User: The target is carboxymethylenebutenolidase from Actinomycetes.

Target sequence: MPRTDFTISTPDGDAAATLHTPDGDGPWPGVLLYPDAGGVRTAIHDMAAHLASLGYAVLLPDVYHRHGDWSPFDFATVFSDRPERARLMGMVGSLTPEFVAVDAEAWVTALLERPEVGGSTVGTTGYCMGGVMSLRTAATQPERVAAAASFHGGNLATDDPASVHRLADRIRAEVYVAGATDDDSFPDEQKQRLGDALSAAGVSATLETYPAAHGFAVPDAPTHDDDAEQRHWDALHRLFGANL

Starting binder sequence: MKEFLEKVKVFLEKLKKVEENPTEENLDELAKAFAKAFAVIIGLGDTEEEIEIFFKTMDELEDKLEDLLEELVEKGIITEEKVEEIFRKIMSGY

The predicted pose of the binder on its target:
Amino acid sequence: MPRTDFTISTPDGDAAATLHTPDGDGPWPGVLLYPDAGGVRTAIHDMAAHLASLGYAVLLPDVYHRHGDWSPFDFATVFSDRPERARLMGMVGSLTPEFVAVDAEAWVTALLERPEVGGSTVGTTGYCMGGVMSLRTAATQPERVAAAASFHGGNLATDDPASVHRLADRIRAEVYVAGATDDDSFPDEQKQRLGDALSAAGVSATLETYPAAHGFAVPDAPTHDDDAEQRHWDALHRLFGANL
Amino acid sequence: MKEFLEKVKVFLEKLKKVEENPTEENLDELAKAFAKAFAVIIGLGDTEEEIEIFFKTMDELEDKLEDLLEELVEKGIITEEKVEEIFRKIMSGY
């Protein structure tokens, strides 16, 4: 699976990005992949390459581009080191809804401008915090996102005024959301609230709960689960195959 | 903003409870209260003023949490492994 590194110009500066494609000449449907809190790293590149093997041109942007050449996190040690856990929380905390929306316009534009990408719409998928980013992108780019997915996304439907579920009436994409049975960040109350919001807005949506824990789809997560990961690939292929 | 400041108030109440009585239950409630305040970032409104208040406040709350936990480790009340567990739980949704 070819990998091409390039730079995307955003209103807040240049961002590193990677395009993963199938073998061959294309064009392919474009998909935007949003990482978890660890950001772009080997495991996320492996996920993007796997998705590309299913027939998609996959954009993997550096969502932390405002932090420059940031040092990767070591999740074996990040929580044992006060400076490192503070740095992680600060970087995650910098990803406000406004910054996510501004960046999403740049990501979608850059993806659609790639010669490898066919069509006029893209799909999105995201993991943990990236699940919120995927749905927010679908809501803020409704004309250009045809399918959006979230896997073990945290806090998708809180009581906060700007919670992403409150944007359901702006979503035109077909939505797939998979939560986990063991995930304090997305409890049954939030699952119900998200489902109700999507249903009330007339969004074509599927919400499922996998018998797994938060992080189940991410290969370097301690909670990674082979069966849940495979189920997630099958769901993505169905979602994107039907809409892109 | 009102909902964020209410979560900050709850965190400060739980911090005081741990300062007075550092039980396992009180530490768990403190971690949950911090996580709830931090999670507002995903649902935060778009004004620059609210964003700046959020950042400044969360930096202060993190420092308070860190200082308390370090003191408890120094006193032998909790272990470094417990501190790791607390931050892992706070960040489990990301």

All structures and binding outcomes here come from computer prediction rather than measurement.

The first round is p.Glu3Asn/p.Gly43Ser/p.Leu44Ala. The binder's Glu3 rests on target Pro161. In a binder loop, Gly43 makes a backbone hydrogen bond with target Ala162, and Leu44 brushes target Pro97 and Ala162. What happens?

Advisor: The design is predicted to bind better and becomes the template, the running best on which further replacements are made. Asn3 hydrogen-bonds to target Asp160, Ser43 only grazes Ala162, and Ala44 has no lasting contact. Binder Ile41 gains packing and a backbone hydrogen bond with Asp160, while binder Lys7 loses its salt bridge there. Removing a negative charge near this acidic loop may help, but no single replacement can take the credit.

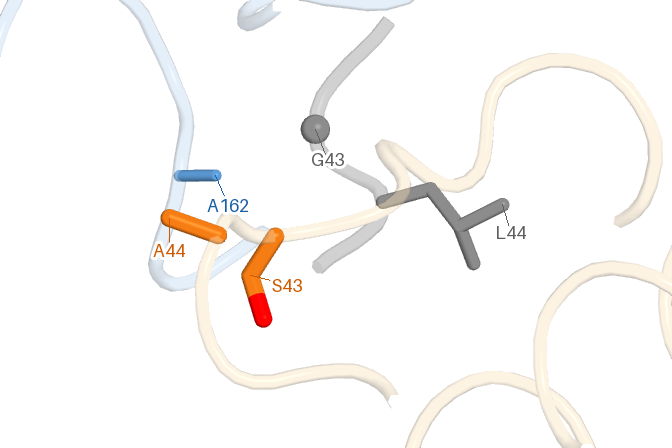
p.Gly43Ser/p.Leu44Ala near target Ala162, with the old binder laid onto the new pose, old side chains in gray, new ones in orange and target residues in blue. The close-ups each come from a single predicted structure, whose polar contacts are dashed; the text goes by what most predictions agree on, which may be fewer bonds.

User: What about p.Phe34Ser? Phe34, in the binder's second helix, lies against target Met89.

Advisor: That is a large predicted loss, so the template stays. Ser34 makes no stable contact, the binder shifts, and its Phe38 leaves target Val92 and Gly93. A small polar side chain probably cannot replace the ring's hydrophobic support.

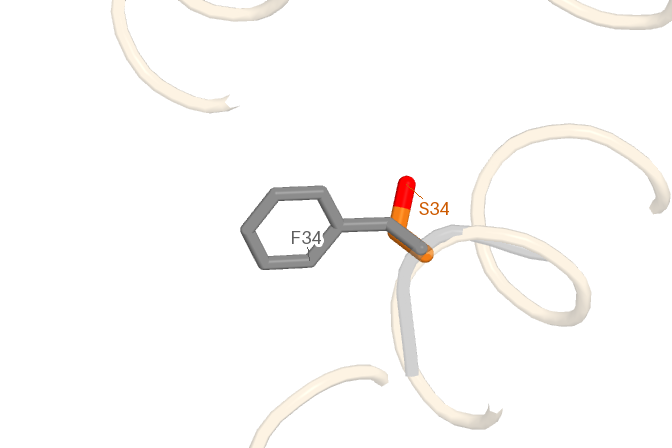
p.Phe34Ser, with the old binder laid onto the new pose.

User: Next is p.Gly93Leu, near the binder's C-terminus. This glycine lightly touches target Cys128, Met129, Gly154, Ser185 and His214.

Advisor: It is predicted to bind far worse and is dropped. Leu93 packs against target Asp184 and Ser185 and makes a backbone hydrogen bond to Asn155, but binder Ile41 loses target Pro97 and Asp160. The tail may need glycine's small size or flexibility to sit in these polar surroundings.

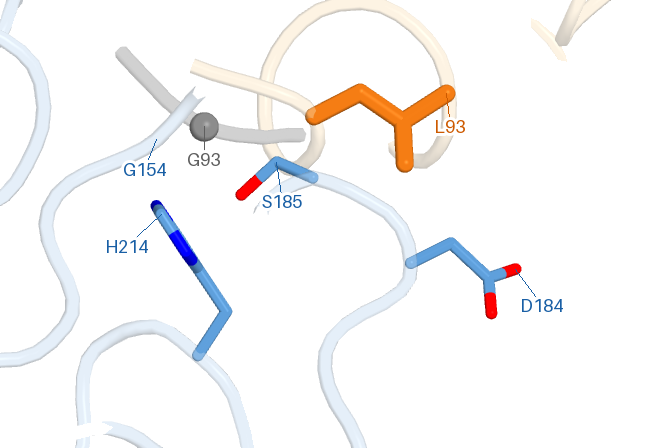
p.Gly93Leu with target Gly154, Asp184, Ser185 and His214.

User: And p.Tyr94Met? The binder's terminal tyrosine packs against target Val92 and Met129, with backbone-to-backbone hydrogen bonds to Ala37 and Met129.

Advisor: The predicted effect is negative, and Tyr94 stays. Met94 lies against target Met89 and Val92 without those hydrogen bonds, and binder Met91 loses Val92. A flexible chain seems to position the terminus less well than the ring.

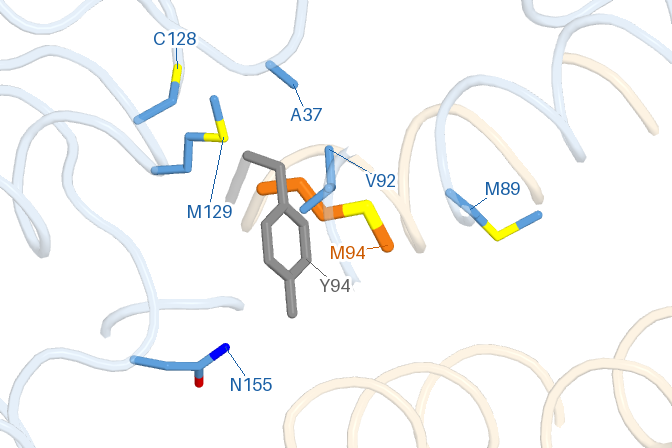
p.Tyr94Met with target Ala37, Met89, Val92, Cys128, Met129 and Asn155.

User: How does p.Ser43Asp/p.Glu84Gln/p.Ser92Asn fare? Binder Ser43 grazes target Ala162. In the binder's fourth helix, Glu84 rests on target Phe79 and Ser80, and Ser92 brushes target Ser185 and His214.

Advisor: This brings a large predicted loss and is not kept. Asp43 has no lasting contact, Gln84 keeps the same partners, and Asn92 packs against His214 with a backbone hydrogen bond to Ser185. Binder Ile41 loses target Asp160 and Ala162. Repulsion between Asp43 and the target's acidic loop is plausible, though not isolated.

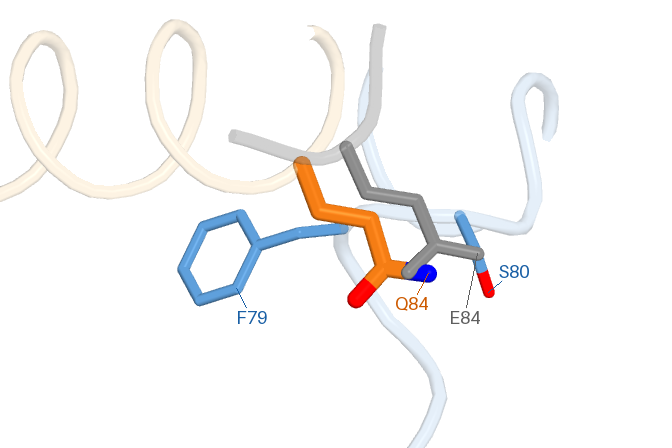
p.Glu84Gln with target Phe79 and Ser80.

User: Now p.Glu24Ser/p.Phe38Leu/p.Tyr94Phe. In the binder's second helix, Glu24 has no stable target contact, while Phe38 covers target Met89, Val92 and Gly93. Binder Tyr94 holds target Ala37, Val92 and Met129.

Advisor: The combination is predicted to bind much worse, leaving the template as it is. Ser24 stays clear of the target, and Leu38 only skims Met89 and Gly93. Phe94 keeps the backbone bonds and Val92 but stops packing against Met129. Thinner hydrophobic coverage at position 38 is a possible cause, though the replacements cannot be separated.

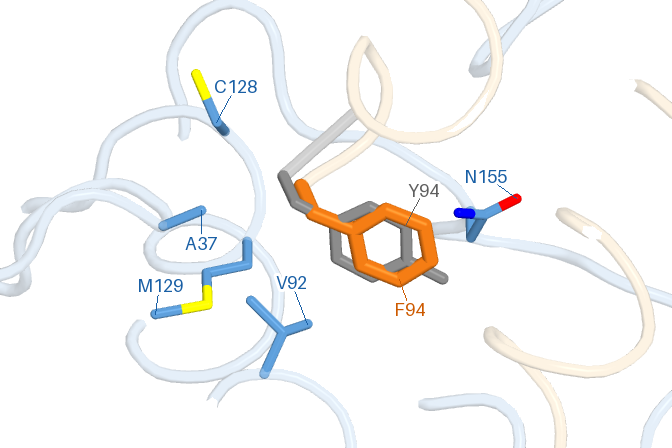
p.Tyr94Phe with target Ala37, Val92, Cys128, Met129 and Asn155.

User: What of p.Glu62Pro/p.Lys89Val/p.Ser92Tyr? Glu62, in the binder's third helix, lies against target Ala86 and Met89. Binder Lys89 grazes target Asp184, and binder Ser92 brushes target Ser185 and His214.

Advisor: The predicted effect is strongly negative, so none is kept. Pro62 just reaches Met89, and Val89 still grazes Asp184. Tyr92 packs against target Ala37, Phe75, Phe79, Cys128 and His214, but the binder moves and its Phe38 loses target Val92 and Gly93. Proline may distort the helix, or tyrosine's bulk may displace the binder.

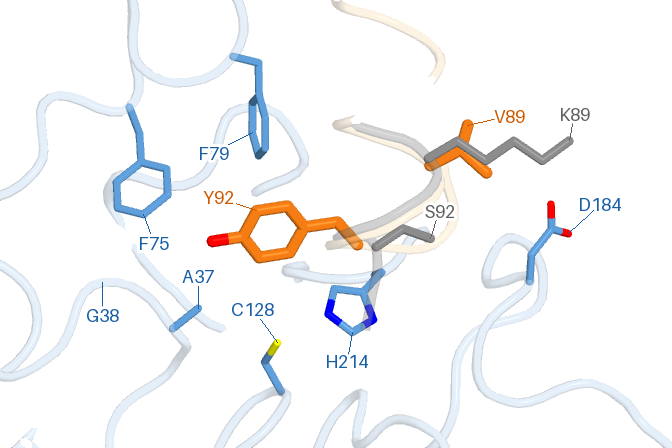
p.Ser92Tyr/p.Lys89Val with target Ala37, Gly38, Phe75, Phe79, Cys128, Asp184 and His214.

User: What does p.Glu84Ala do? Binder Glu84 rests on target Phe79 and Ser80.

Advisor: It gives a predicted gain and becomes the new template. Ala84 keeps both contacts, and binder Phe87 now reaches Phe79 too. A small, helix-friendly, nonpolar residue probably suits this aromatic neighbor better than a long charged one.

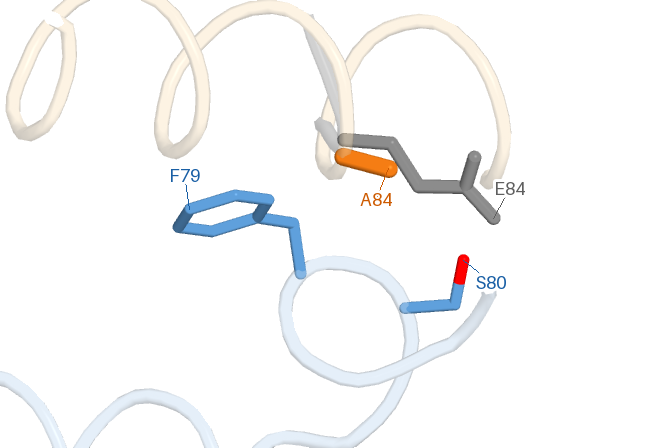
p.Glu84Ala with target Phe79 and Ser80.

User: Then comes p.Asn3Glu/p.Glu62Arg/p.Tyr94Phe. Binder Asn3 hydrogen-bonds to target Asp160, binder Glu62 lies on target Ala86 and Met89, and binder Tyr94 holds target Ala37, Val92 and Met129.

Advisor: Predicted binding is about the same, and the template stands. Glu3 returns to target Pro161, while Arg62 and Phe94 keep their predecessors' contacts. At target Asp160, binder Lys7 regains its salt bridge and binder Ile41 lets go. The tyrosine hydroxyl and the negative charge at 62 seem dispensable here, although opposing effects could cancel.

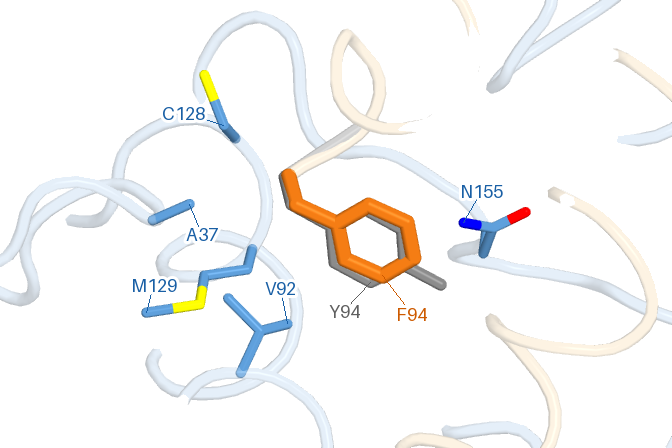
p.Tyr94Phe with target Ala37, Val92, Cys128, Met129 and Asn155.

User: And p.Glu62Arg/p.Ala84Glu/p.Tyr94Phe? Binder Glu62 and Tyr94 start with those same contacts, and binder Ala84 sits on target Phe79 and Ser80.

Advisor: This one is predicted to bind worse and is set aside. The binder repositions: Arg62 moves to target Phe75, Ala76 and Phe79, Glu84 loses contact, and Phe94 keeps only light touches, without its backbone bonds. Restoring Glu84 is a reasonable suspect, given alanine's predicted advantage, but this round also differs from the previous one at position 3.

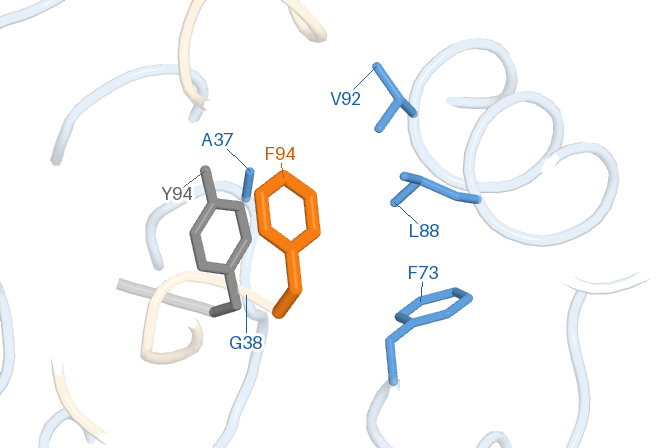
p.Tyr94Phe near target Ala37, Gly38, Phe73, Leu88 and Val92, with the old binder laid onto the new pose.

User: How about p.Ile42Gln? This binder loop residue packs against target Thr96.

Advisor: The prediction is essentially unchanged, so Ile42 remains. Gln42 makes a backbone hydrogen bond to target Arg136. Binder Asn3 and Ile41 lose their hydrogen bonds to target Asp160, while binder Lys7 regains its salt bridge there. The loop appears able to trade one set of contacts for another.

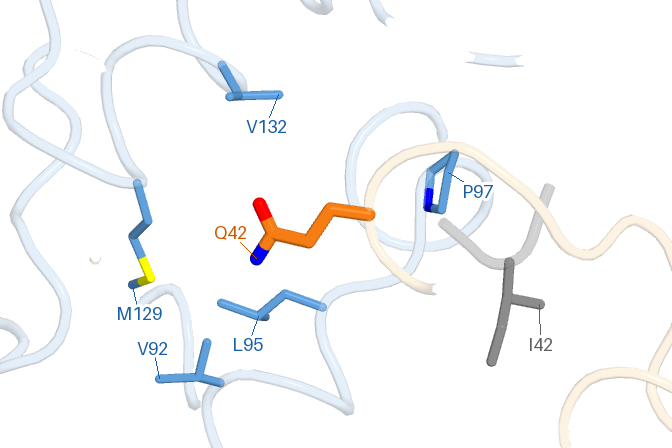
p.Ile42Gln near target Val92, Leu95, Pro97, Met129 and Val132, with the old binder laid onto the new pose.

User: Next door is p.Ile41Val. Binder Ile41 packs against target Pro97, Asp160 and Ala162, with a backbone hydrogen bond to Asp160.

Advisor: The result is a predicted loss, and isoleucine stays. Val41 merely brushes target Gly93 and Thr96, while binder Val40 and Lys7 take up contact with Asp160. Ile41 has changed partners in other rounds without a predicted cost, so its extra bulk may matter more than any particular contact.

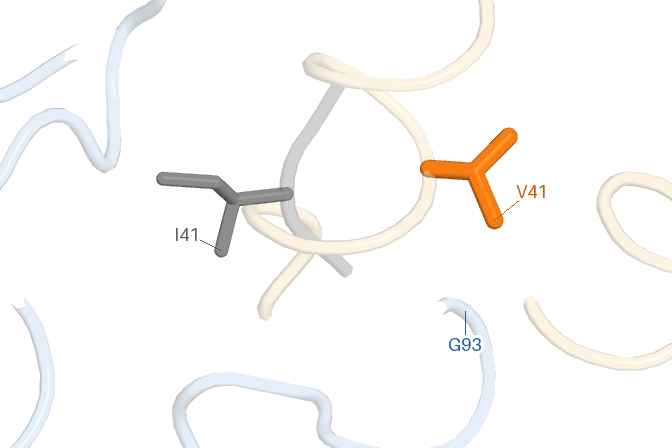
p.Ile41Val near target Gly93, with the old binder laid onto the new pose.

User: What about p.Asp63Asn? Asp63, in the binder's third helix, forms a salt bridge with target Arg82.

Advisor: Predicted binding holds level, and the template is retained. Asn63 hydrogen-bonds to Arg82 instead. Binder Asp67 and Glu70 also pair with that arginine, which probably makes this charge expendable.

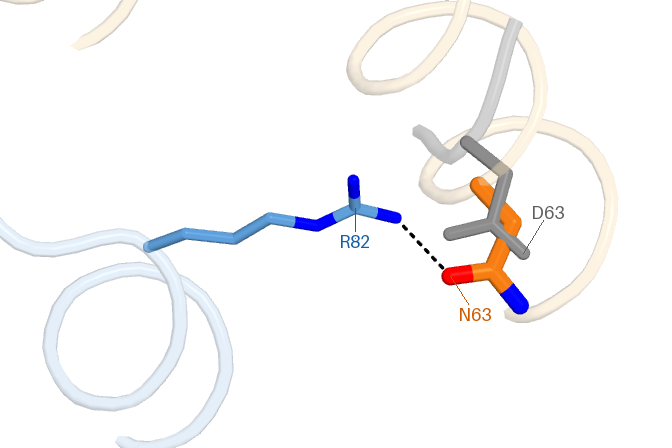
p.Asp63Asn with target Arg82.

User: And p.Tyr94His? Binder Tyr94 packs against target Val92 and Met129 and bonds to the backbone of Ala37 and Met129.

Advisor: It is predicted to bind worse, so tyrosine is kept. His94 preserves the backbone bonds and the Val92 contact but no longer packs against Met129. Its smaller, more polar ring likely fills this hydrophobic spot less well.

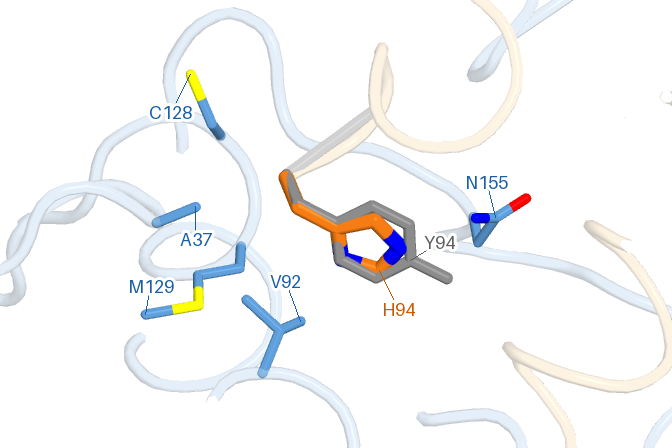
p.Tyr94His with target Ala37, Val92, Cys128, Met129 and Asn155.

User: Now p.Val18Ala. Val18, in the binder's first helix, has no lasting target contact.

Advisor: The predicted effect is neutral, and the replacement is not adopted. Ala18 makes no stable contact either. Binder Asn3 and Lys7 lose their links to target Asp160 and Asp159, respectively, suggesting that these contribute little.

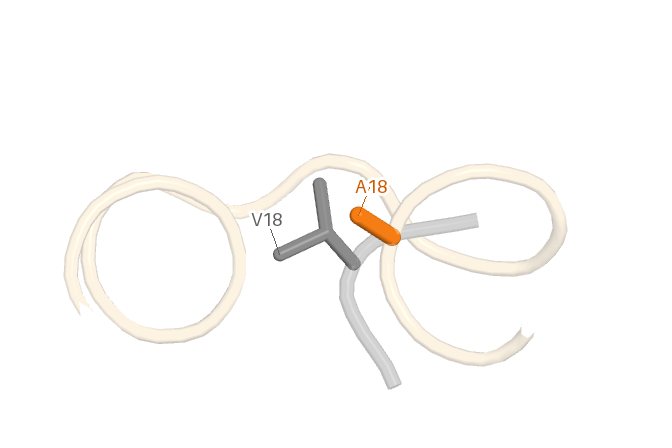
p.Val18Ala in the binder.

User: What happens with p.Glu62Asp/p.Ala84Asn/p.Ser92Pro? Binder Glu62 lies on target Ala86 and Met89, and binder Ala84 on target Phe79 and Ser80. In this template, binder Ser92 makes a backbone hydrogen bond to target His214.

Advisor: There is a large predicted loss, and the design is discarded. The binder has no reliable placement, so contacts cannot explain the result. All three new residues generally favor helices less than those they replace, proline especially, which may be part of the cause.

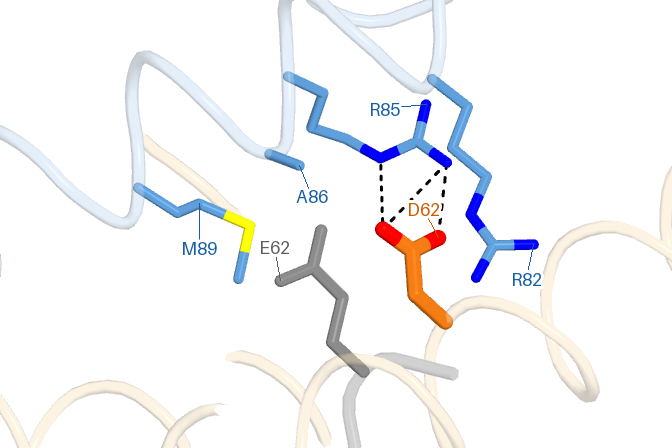
p.Glu62Asp with target Arg82, Arg85, Ala86 and Met89.

User: And p.Asp46Tyr? This binder loop residue has no stable target contact in the template.

Advisor: It is predicted to bind far worse and is not carried forward. Tyr46 only grazes target Glu98. Nearby binder residues find new partners, while binder Phe34 loses target Met89 and binder Ile41 loses target Pro97 and Asp160. Aspartate may help shape the loop, though the contacts do not establish this.

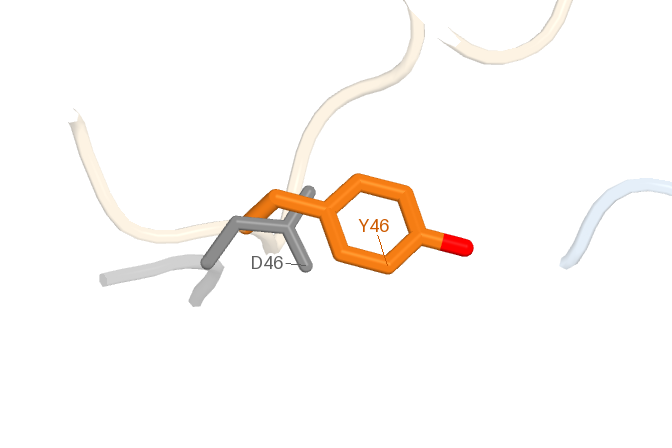
p.Asp46Tyr in the binder.

User: Which design is best overall, and what does this target want from a binder?

Advisor: The best carries p.Glu3Asn/p.Gly43Ser/p.Leu44Ala/p.Glu84Ala. It is predicted to bind far better than the starting design, with a confidently modelled interface.

Final binder sequence: MKNFLEKVKVFLEKLKKVEENPTEENLDELAKAFAKAFAVIISAGDTEEEIEIFFKTMDELEDKLEDLLEELVEKGIITEEKVAEIFRKIMSGY

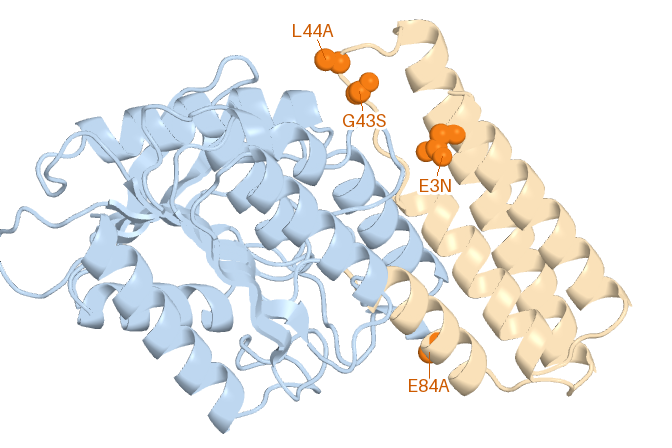
The whole final complex, with the target in pale blue, the binder in pale orange and the side chains that differ from the start as orange spheres.

The predictions favor hydrophobic coverage of the target surface around Phe79, Met89 and Val92. Binder Phe34, Phe38, Phe87 and Met91 provide it, although only Phe34 is tested alone. Beside target Phe79, they prefer alanine to glutamate at binder position 84.

At the binder's tail, they favor Gly93 followed by a large aromatic residue that packs against target Val92 and Met129 while its backbone bonds to Ala37 and Met129. Tyrosine serves, and phenylalanine is tolerated in one combination. The binder's loop does best with Ile41 and Asp46, while position 42 accepts glutamine. Acidic residues on the binder's third helix complement target Arg82 and Arg85, though position 63 can be neutral.

The predictions argue against serine at binder position 34, valine at 41, tyrosine at 46, leucine at 93, and methionine or histidine at 94. Leucine at 38, aspartate at 43, helix prolines and larger residues at 92 also warrant caution, but they appear only in combinations, so their individual effects remain uncertain.